# Designing a minibinder for a four-helix bundle copper-binding protein

A protein surface that mixes charged, polar and oily groups poses a chemical problem: a binder must cover the hydrocarbon while repaying any polar group it takes away from water. The target here, a four-helix bundle copper-binding protein from Alkalibacterium, offered such a surface across its helices and an adjoining loop.

Target sequence: MTAKAEKLMDAVYACVGACNHCYEACLQEEAIDMLRACIRSNKDCADICTNVLAYKGREEFLDYDLVKLCENSCQACAKDCEEHEDMEHCQKCAKACNDCAEACHDYINA

Starting minibinder, 89 residues: SDDNDELIKRLIRKNLEKLSKEEQIEFLREYIDALDDDGVDEEKLEALMEAYEEKIGEEAAIRLFVLARIFPGDYMKRIAEELIEELKQ

A model of the two together, with the target as the first chain:
């Protein structure tokens, strides 16, 4: 596995964890109606990132269009989570998603 | 978004490119059938991949199997239906 692929997979792995945690934490909040976009984005982003992770050790089969899809989903998730400045799980998720989107971008353009 | 729709369509097209136009339409109809309203029928999806693996290759079959599981079934049905329409033109 190349250094570029390692950086991608590390960021994607962290993003899955942060999105899953944020998803569960959002469902426990009283203000769940305000969190609908964040909840949906967390689930979508985690699902797409998990499918990128399925290529760990087999990166020659990883399609750049799937990585671009992952980048787009992470960017959307980060934006949705950033709106909730008072919720630590949302801010952590936004940071992980921004890092993952950057790793996806770098992977495609290296 | 519309950008994602095209990315997903390109992913599907790339992995079916070794099939004839008629075979791609047949594949996509069976792909839709595996995406029923109750969720992905993984047994049908696996059988479909096994049926076409010799023609499209193992890697393409894995990619199409994984892709079918990422998104809601009704969304993927719409994408596949749009691809069938493109092929008929």
């Amino acid at each position: 596995m190349t250094a570029k692929a390692e950086k991608l997979m590390d960021a994607v792995y962290a993003c899955v964890g942060a999105c899953n945690h944020c998803y569960e934490a959002c469902l426990q909040e009283e203000a769940i109606d305000m969190l609908r976009a964040c909840i949906r984005s967390n689930k979508d982003c985690a699902d797409i990132c998990t499918n990128v992770l399925a290529y760990k050790g087999r990166e020659e089969f990883l399609d750049y269009d799937l990585v671009k899809l992952c980048e787009n989903s992470c960017q959307a998730c980060a934006k949705d989570c950033e709106e909730h400045e008072d919720m630590e799980h949302c801010q952590k998720c936004a940071k992980a998603c921004n890092d993952c989107a950057e790793a996806c971008h770098d992977y495609i353009n290296a | 978004s519309d950008d994602n729709d095209e990315l997903i369509k390109r992913l599907i097209r790339k992995n079916l490119e070794k099939l004839s136009k008629e075979e791609q339409i047949e594949f996509l109809r069976e792909y839709i059938d595996a995406l029923d309203d109750d969720g992905v029928d993984e047994e049908k999806l696996e059988a479909l991949m096994e049926a076409y693996e010799e023609k499209i290759g193992e890697e393409a079959a894995i990619r199409l199997f994984v892709l079918a599981r990422i998104f809601p079934g009704d969304y993927m049905k719409r994408i596949a239906e749009e691809l069938i329409e493109e092929l008929k033109q």

Every structure and binding outcome described here was computed rather than measured.

The binder faced the target mainly with helices 1 and 4. Each mutant was made from, and compared with, the best design so far, called the incumbent. All mutations were in the binder.

## L to D at position 7 and R to Y at position 10

This double mutant ranked lower than the starting design. In helix 1, L7 had packed against target D65, K68 and L69, and R10 had formed a salt bridge with D65. Adding an acid and removing a base near that aspartate plausibly created repulsion, but the mutant had no reliable pose to inspect.

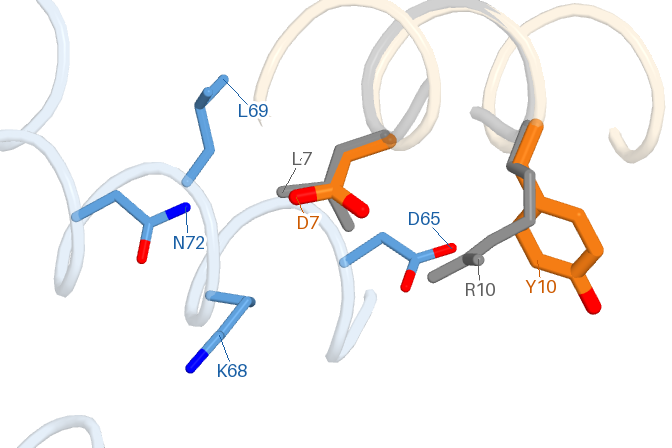
L to D at position 7 and R to Y at position 10, overlaid on the earlier pose near target D65, K68, L69 and N72, with old side chains gray, new ones orange and target residues blue. These views use one predicted model apiece and draw its polar contacts as dashes; the text follows the consensus of the predictions, so the two can differ.

## L to A at position 11

Predicted affinity fell sharply. L11, in helix 1, had rested against target D63 and D65, and no dependable complex emerged with alanine. A lone methyl group probably left too much space unfilled.

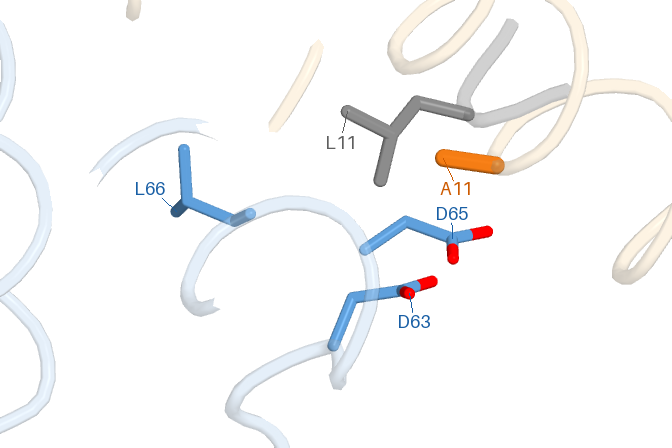
L to A at position 11, near target D63, D65 and L66.

## L to V at position 11

Valine also ranked far lower, with an uncertain pose. It is hydrophobic like leucine but shorter and branched nearer the backbone, so reaching target D63 and D65 seemed to matter as well as oiliness.

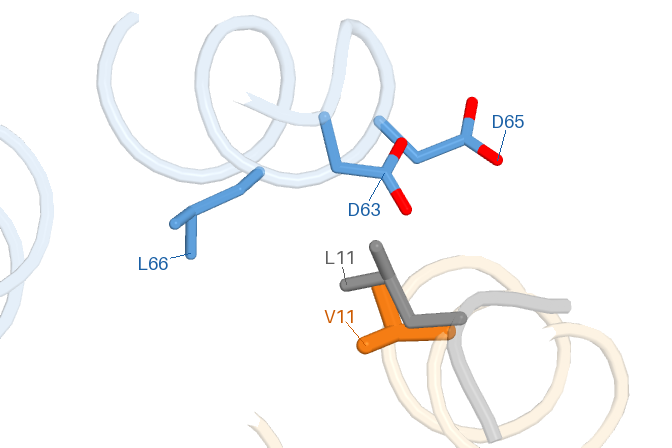
L to V at position 11, near target D63, D65 and L66.

## R to Y at position 10

On its own, this mutation was expected to hurt badly, and the binder could not be placed reliably. Neutral tyrosine cannot replace arginine's salt bridge to target D65, the likely reason for the loss.

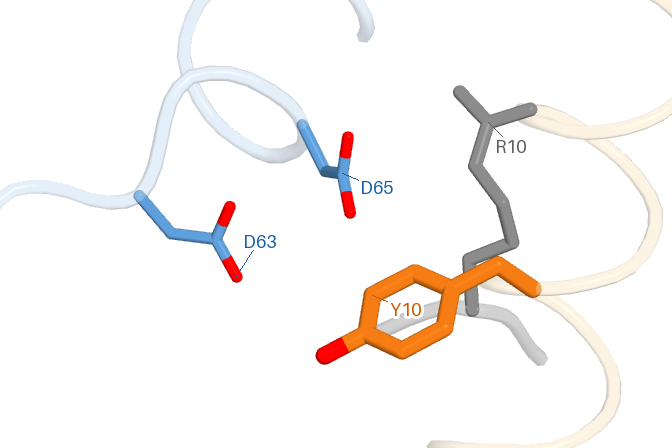
R to Y at position 10, near target D63 and D65.

## L to K at position 11

The modelled interaction got much weaker, leaving no trustworthy pose. Although target D63 and D65 are acidic, leucine had met them through packing. Lysine had the length, but its charged tip may have been costly to bury.

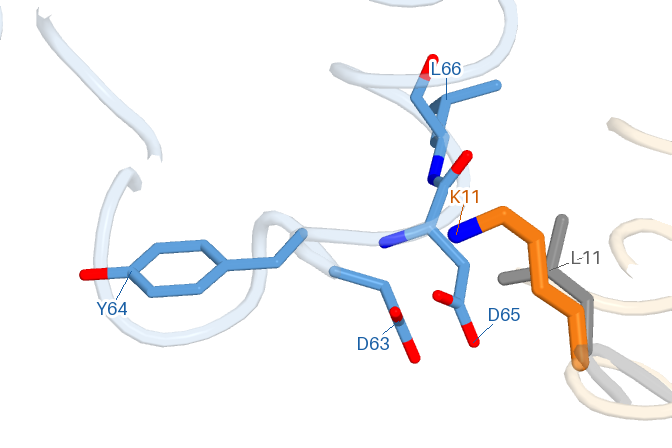
L to K at position 11, overlaid on the earlier pose near target D63, Y64, D65 and L66.

## V to I at position 66

The ranking was essentially unchanged. In helix 4, binder V66 had packed against target N51, and isoleucine's extra carbon also reached Y55. The added contact brought no evident gain, so valine stayed.

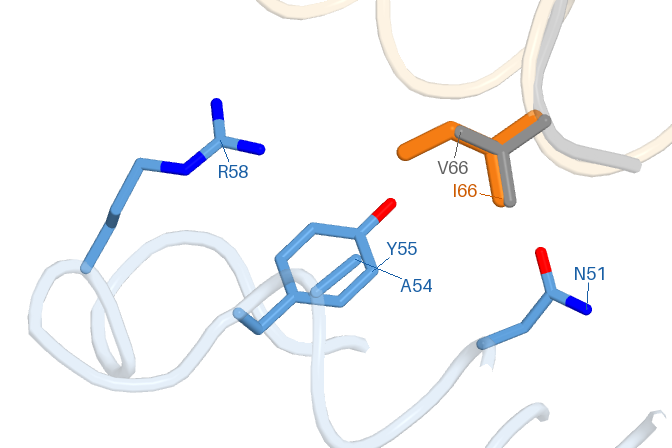
V to I at position 66, near target N51, A54, Y55 and R58.

## F to Y at position 71

Tyrosine performed about as well as the incumbent in silico and was not kept. F71, in a binder loop, had touched target I48 and L69, whereas the more polar ring touched only I48. Elsewhere, binder E59 gained a salt bridge to target R58.

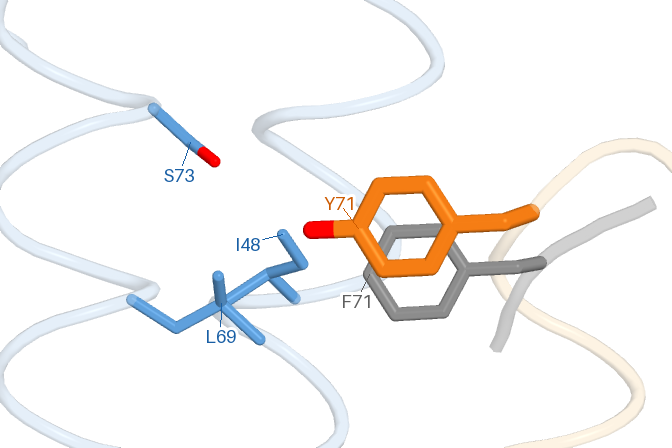
F to Y at position 71, near target I48, L69 and S73.

## N to Q at position 4 and R to P at position 63

Predicted affinity held roughly level, and the incumbent remained. In helix 1, N4 had touched target L69 and hydrogen-bonded to N72, but glutamine made no lasting contact. In helix 4, binder R63 had hydrogen-bonded to the backbone of target F61, while proline lay against target I48. The binder had adopted a different pose, so this said little about either mutation in the original one.

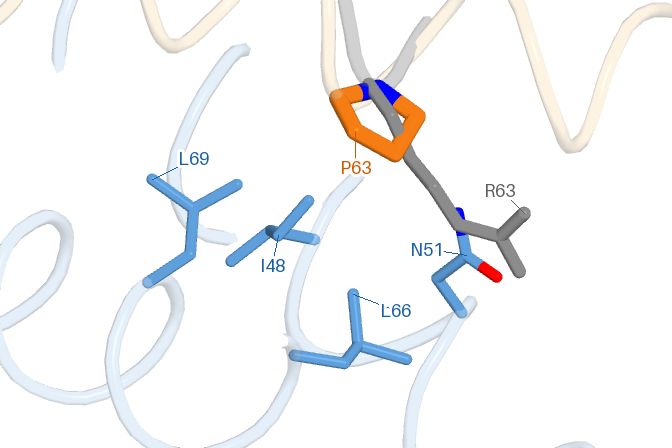
R to P at position 63, with the old binder overlaid on the new pose, near target I48, N51, L66 and L69.

## I to K at position 62

This mutant ranked higher and became the incumbent. I62, in helix 4, had made no persistent target contact. Lysine sat near target R58, a normally unfavorable meeting of like charges, and the salt bridge from binder E59 to R58 appeared. That bridge had also appeared with Y71 without benefit, so the contacts did not fully explain the gain.

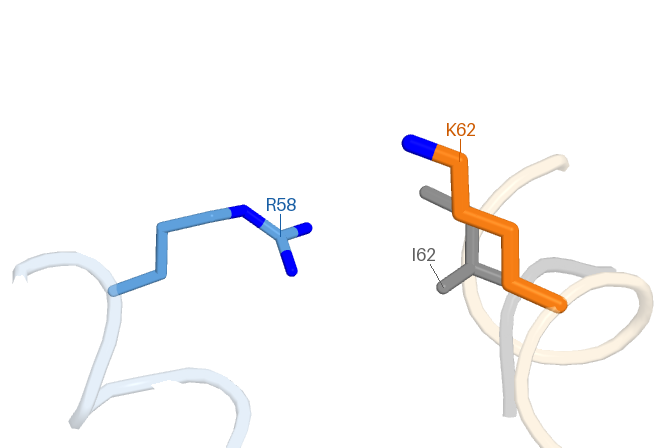
I to K at position 62, near target R58.

## E to D at position 59

Shortening this helix 4 acid made the modelled interaction far weaker. Glutamate had both paired with target R58 and packed against F61, and aspartate kept only the pairing. Binder R63 also moved its hydrogen bond from target F61 to Y55, and binder I70 left target N51, although binder L11 gained contact with target L66. Charge alone seemed insufficient without glutamate's reach.

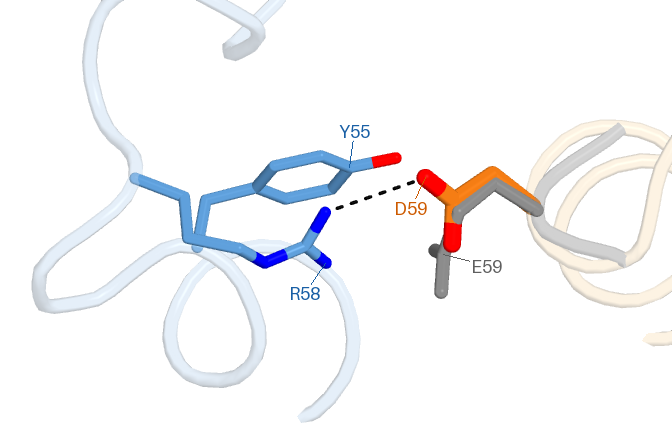
E to D at position 59, with the old binder overlaid on the new pose, near target Y55 and R58.

## K to R at position 14

Arginine underperformed in silico. Like lysine at this helix 1 position, it formed salt bridges with target D63 and D65. Its broader charged group may have fitted less well, but the contacts showed no cause.

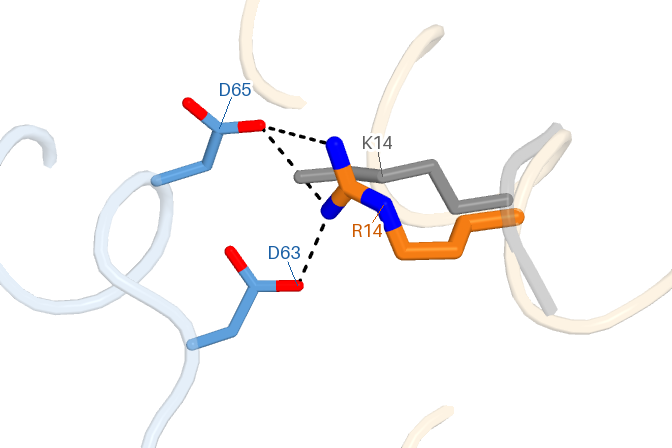
K to R at position 14, near target D63 and D65.

## L to M at position 11 and K to R at position 14

Together, these mutations ranked about level with the incumbent, which stayed. R14 kept both salt bridges, while M11 retained the packing on target D63 and D65 and extended to L66. Since R14 alone had ranked lower, methionine appeared to compensate, consistent with position 11 favoring a long, nonpolar side chain.

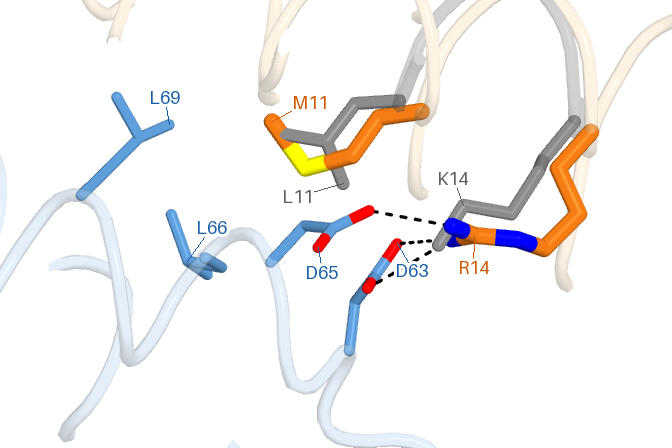
L to M at position 11 and K to R at position 14, near target D63, D65, L66 and L69.

## R to M at position 63

Predicted affinity rose, and methionine was carried forward. Arginine's hydrogen bond to the backbone of target F61 gave way to glancing contacts with target Y55 and L66. An uncharged chain may have been cheaper to bury among these largely hydrophobic neighbors, though such light contact was thin evidence.

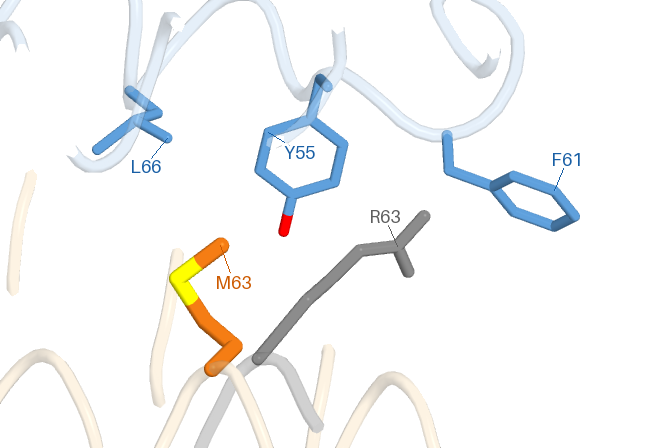
R to M at position 63, near target Y55, F61 and L66.

## E to Q at position 59

The amide ranked far lower than the acid. It lost the salt bridge to target R58 and the packing on F61, merely brushing N51, A54, Y55 and R58. The pose shifted, bringing helix 4 toward target D44 and D47 while binder N4 and I8 lost their hold on target L69. Glutamate's length without its charge apparently could not preserve the arrangement.

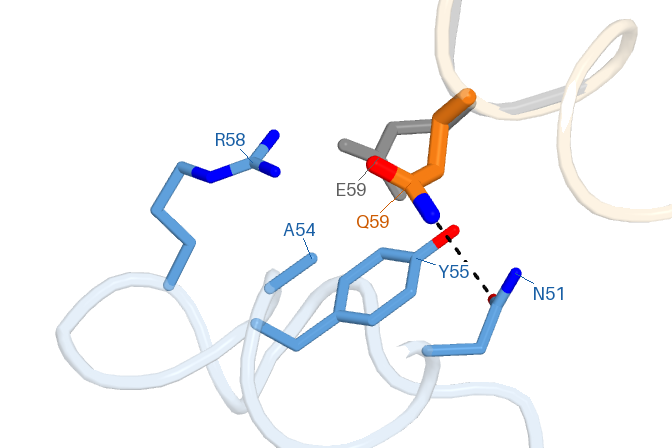
E to Q at position 59, with the old binder overlaid on the new pose, near target N51, A54, Y55 and R58.

## K to L at position 14 and K to Q at position 62

This pair was expected to hurt severely and yielded no credible pose. Leucine could not reproduce K14's salt bridges to target D63 and D65, while glutamine removed the positive charge near target R58. The lost bridges were the more obvious suspect, but neither mutation was tested alone.

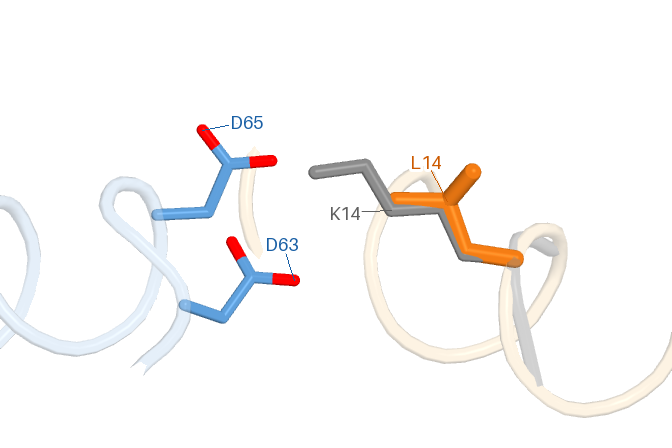
K to L at position 14, overlaid on the earlier pose near target D63 and D65.

## K to Y at position 14 and K to W at position 62

With these two aromatics, predicted affinity dropped steeply and the pose was again unresolved. Tyrosine offered target D63 and D65 no countercharge, and tryptophan may have crowded target R58. Their effects could not be separated.

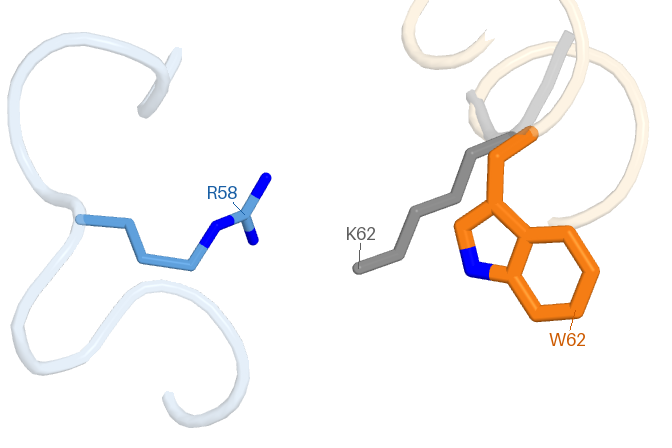
K to W at position 62, overlaid on the earlier pose near target R58.

## L to I at position 7

Isoleucine outperformed leucine in silico and joined the incumbent. Both isomers packed against target D65, K68 and L69. The different branching perhaps fitted that surface more closely, but the unchanged contacts left the reason open.

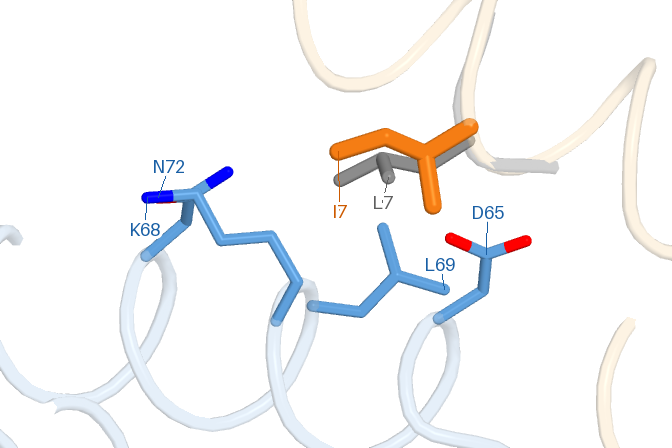
L to I at position 7, near target D65, K68, L69 and N72.

## E to P at position 59

The modelled interaction weakened greatly. Proline made no stable target contact, giving up both R58 and F61, and it may also have strained helix 4. Added packing between binder R10 and target D65 did not make up the loss.

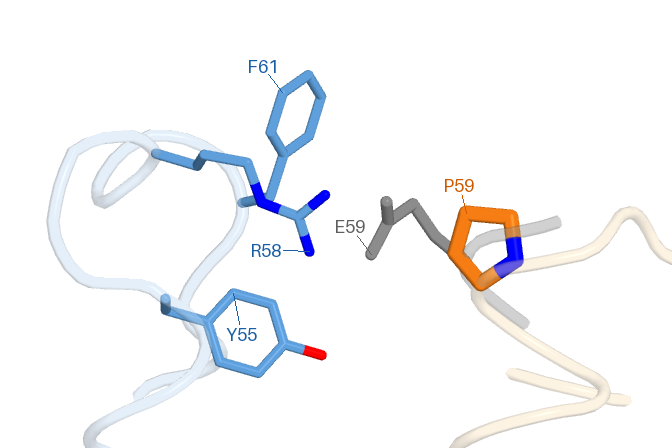
E to P at position 59, near target Y55, R58 and F61.

## D to E at position 3 and F to I at position 71

The combination was expected to help and became the incumbent. In helix 1, D3 had lacked a consistent partner, whereas the longer glutamate hydrogen-bonded to target N72. F71 had by then touched only target L69, and isoleucine let that contact go. The new bond was a plausible benefit, but neither mutation could be credited separately.

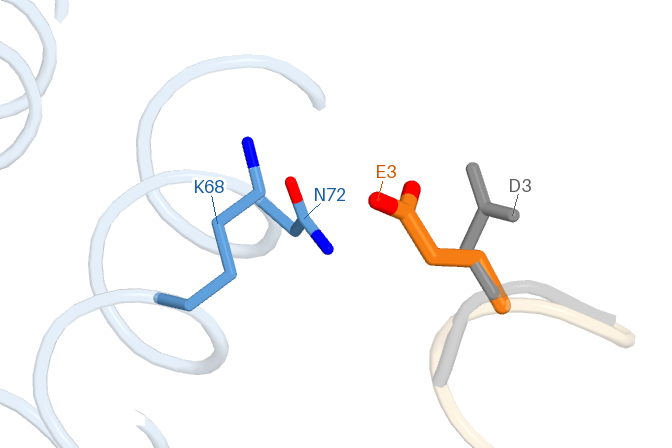
D to E at position 3, near target K68 and N72.

## What the predictions favored

The best design carried five mutations: D to E at position 3, L to I at position 7, I to K at position 62, R to M at position 63 and F to I at position 71. It ranked far higher than the start, and its interface was predicted with confidence.

Best design: SDENDEIIKRLIRKNLEKLSKEEQIEFLREYIDALDDDGVDEEKLEALMEAYEEKIGEEAAKMLFVLARIIPGDYMKRIAEELIEELKQ

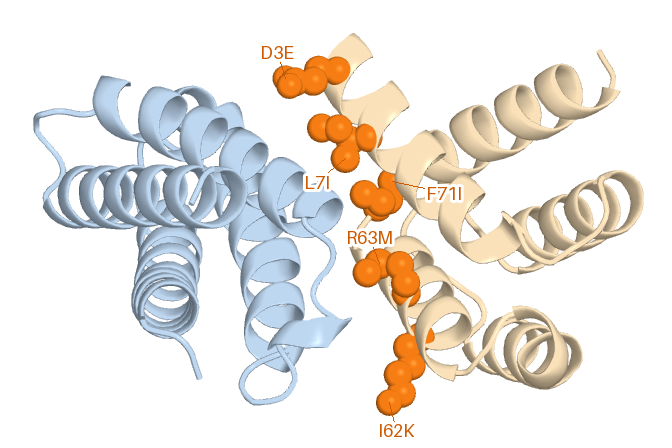
The whole final complex, with the target pale blue, the binder pale orange and side chains that differ from the start shown as orange spheres.

Along helix 1, the predictions favored positive charges around target D63 and D65, supplied by R10 and K14, with a long nonpolar residue at position 11: leucine, or possibly methionine. Binder I7 and I8 covered target L69, and binder E3 and N4 offered hydrogen bonds to target N72.

Along helix 4, they favored glutamate at position 59, which alone among the residues tried both paired with target R58 and packed against F61. Lysine was preferred at position 62, for unclear reasons, and methionine at position 63, against target L66. Binder V66 and I70 covered target N51, while position 71 seemed tolerant.

The predictions argued against shrinking or charging position 11, removing the positive charge at position 10, and shortening or neutralizing E59. Replacing K14 also looked risky, even with arginine, and its uncharged replacements appeared only in double mutants that ranked far lower.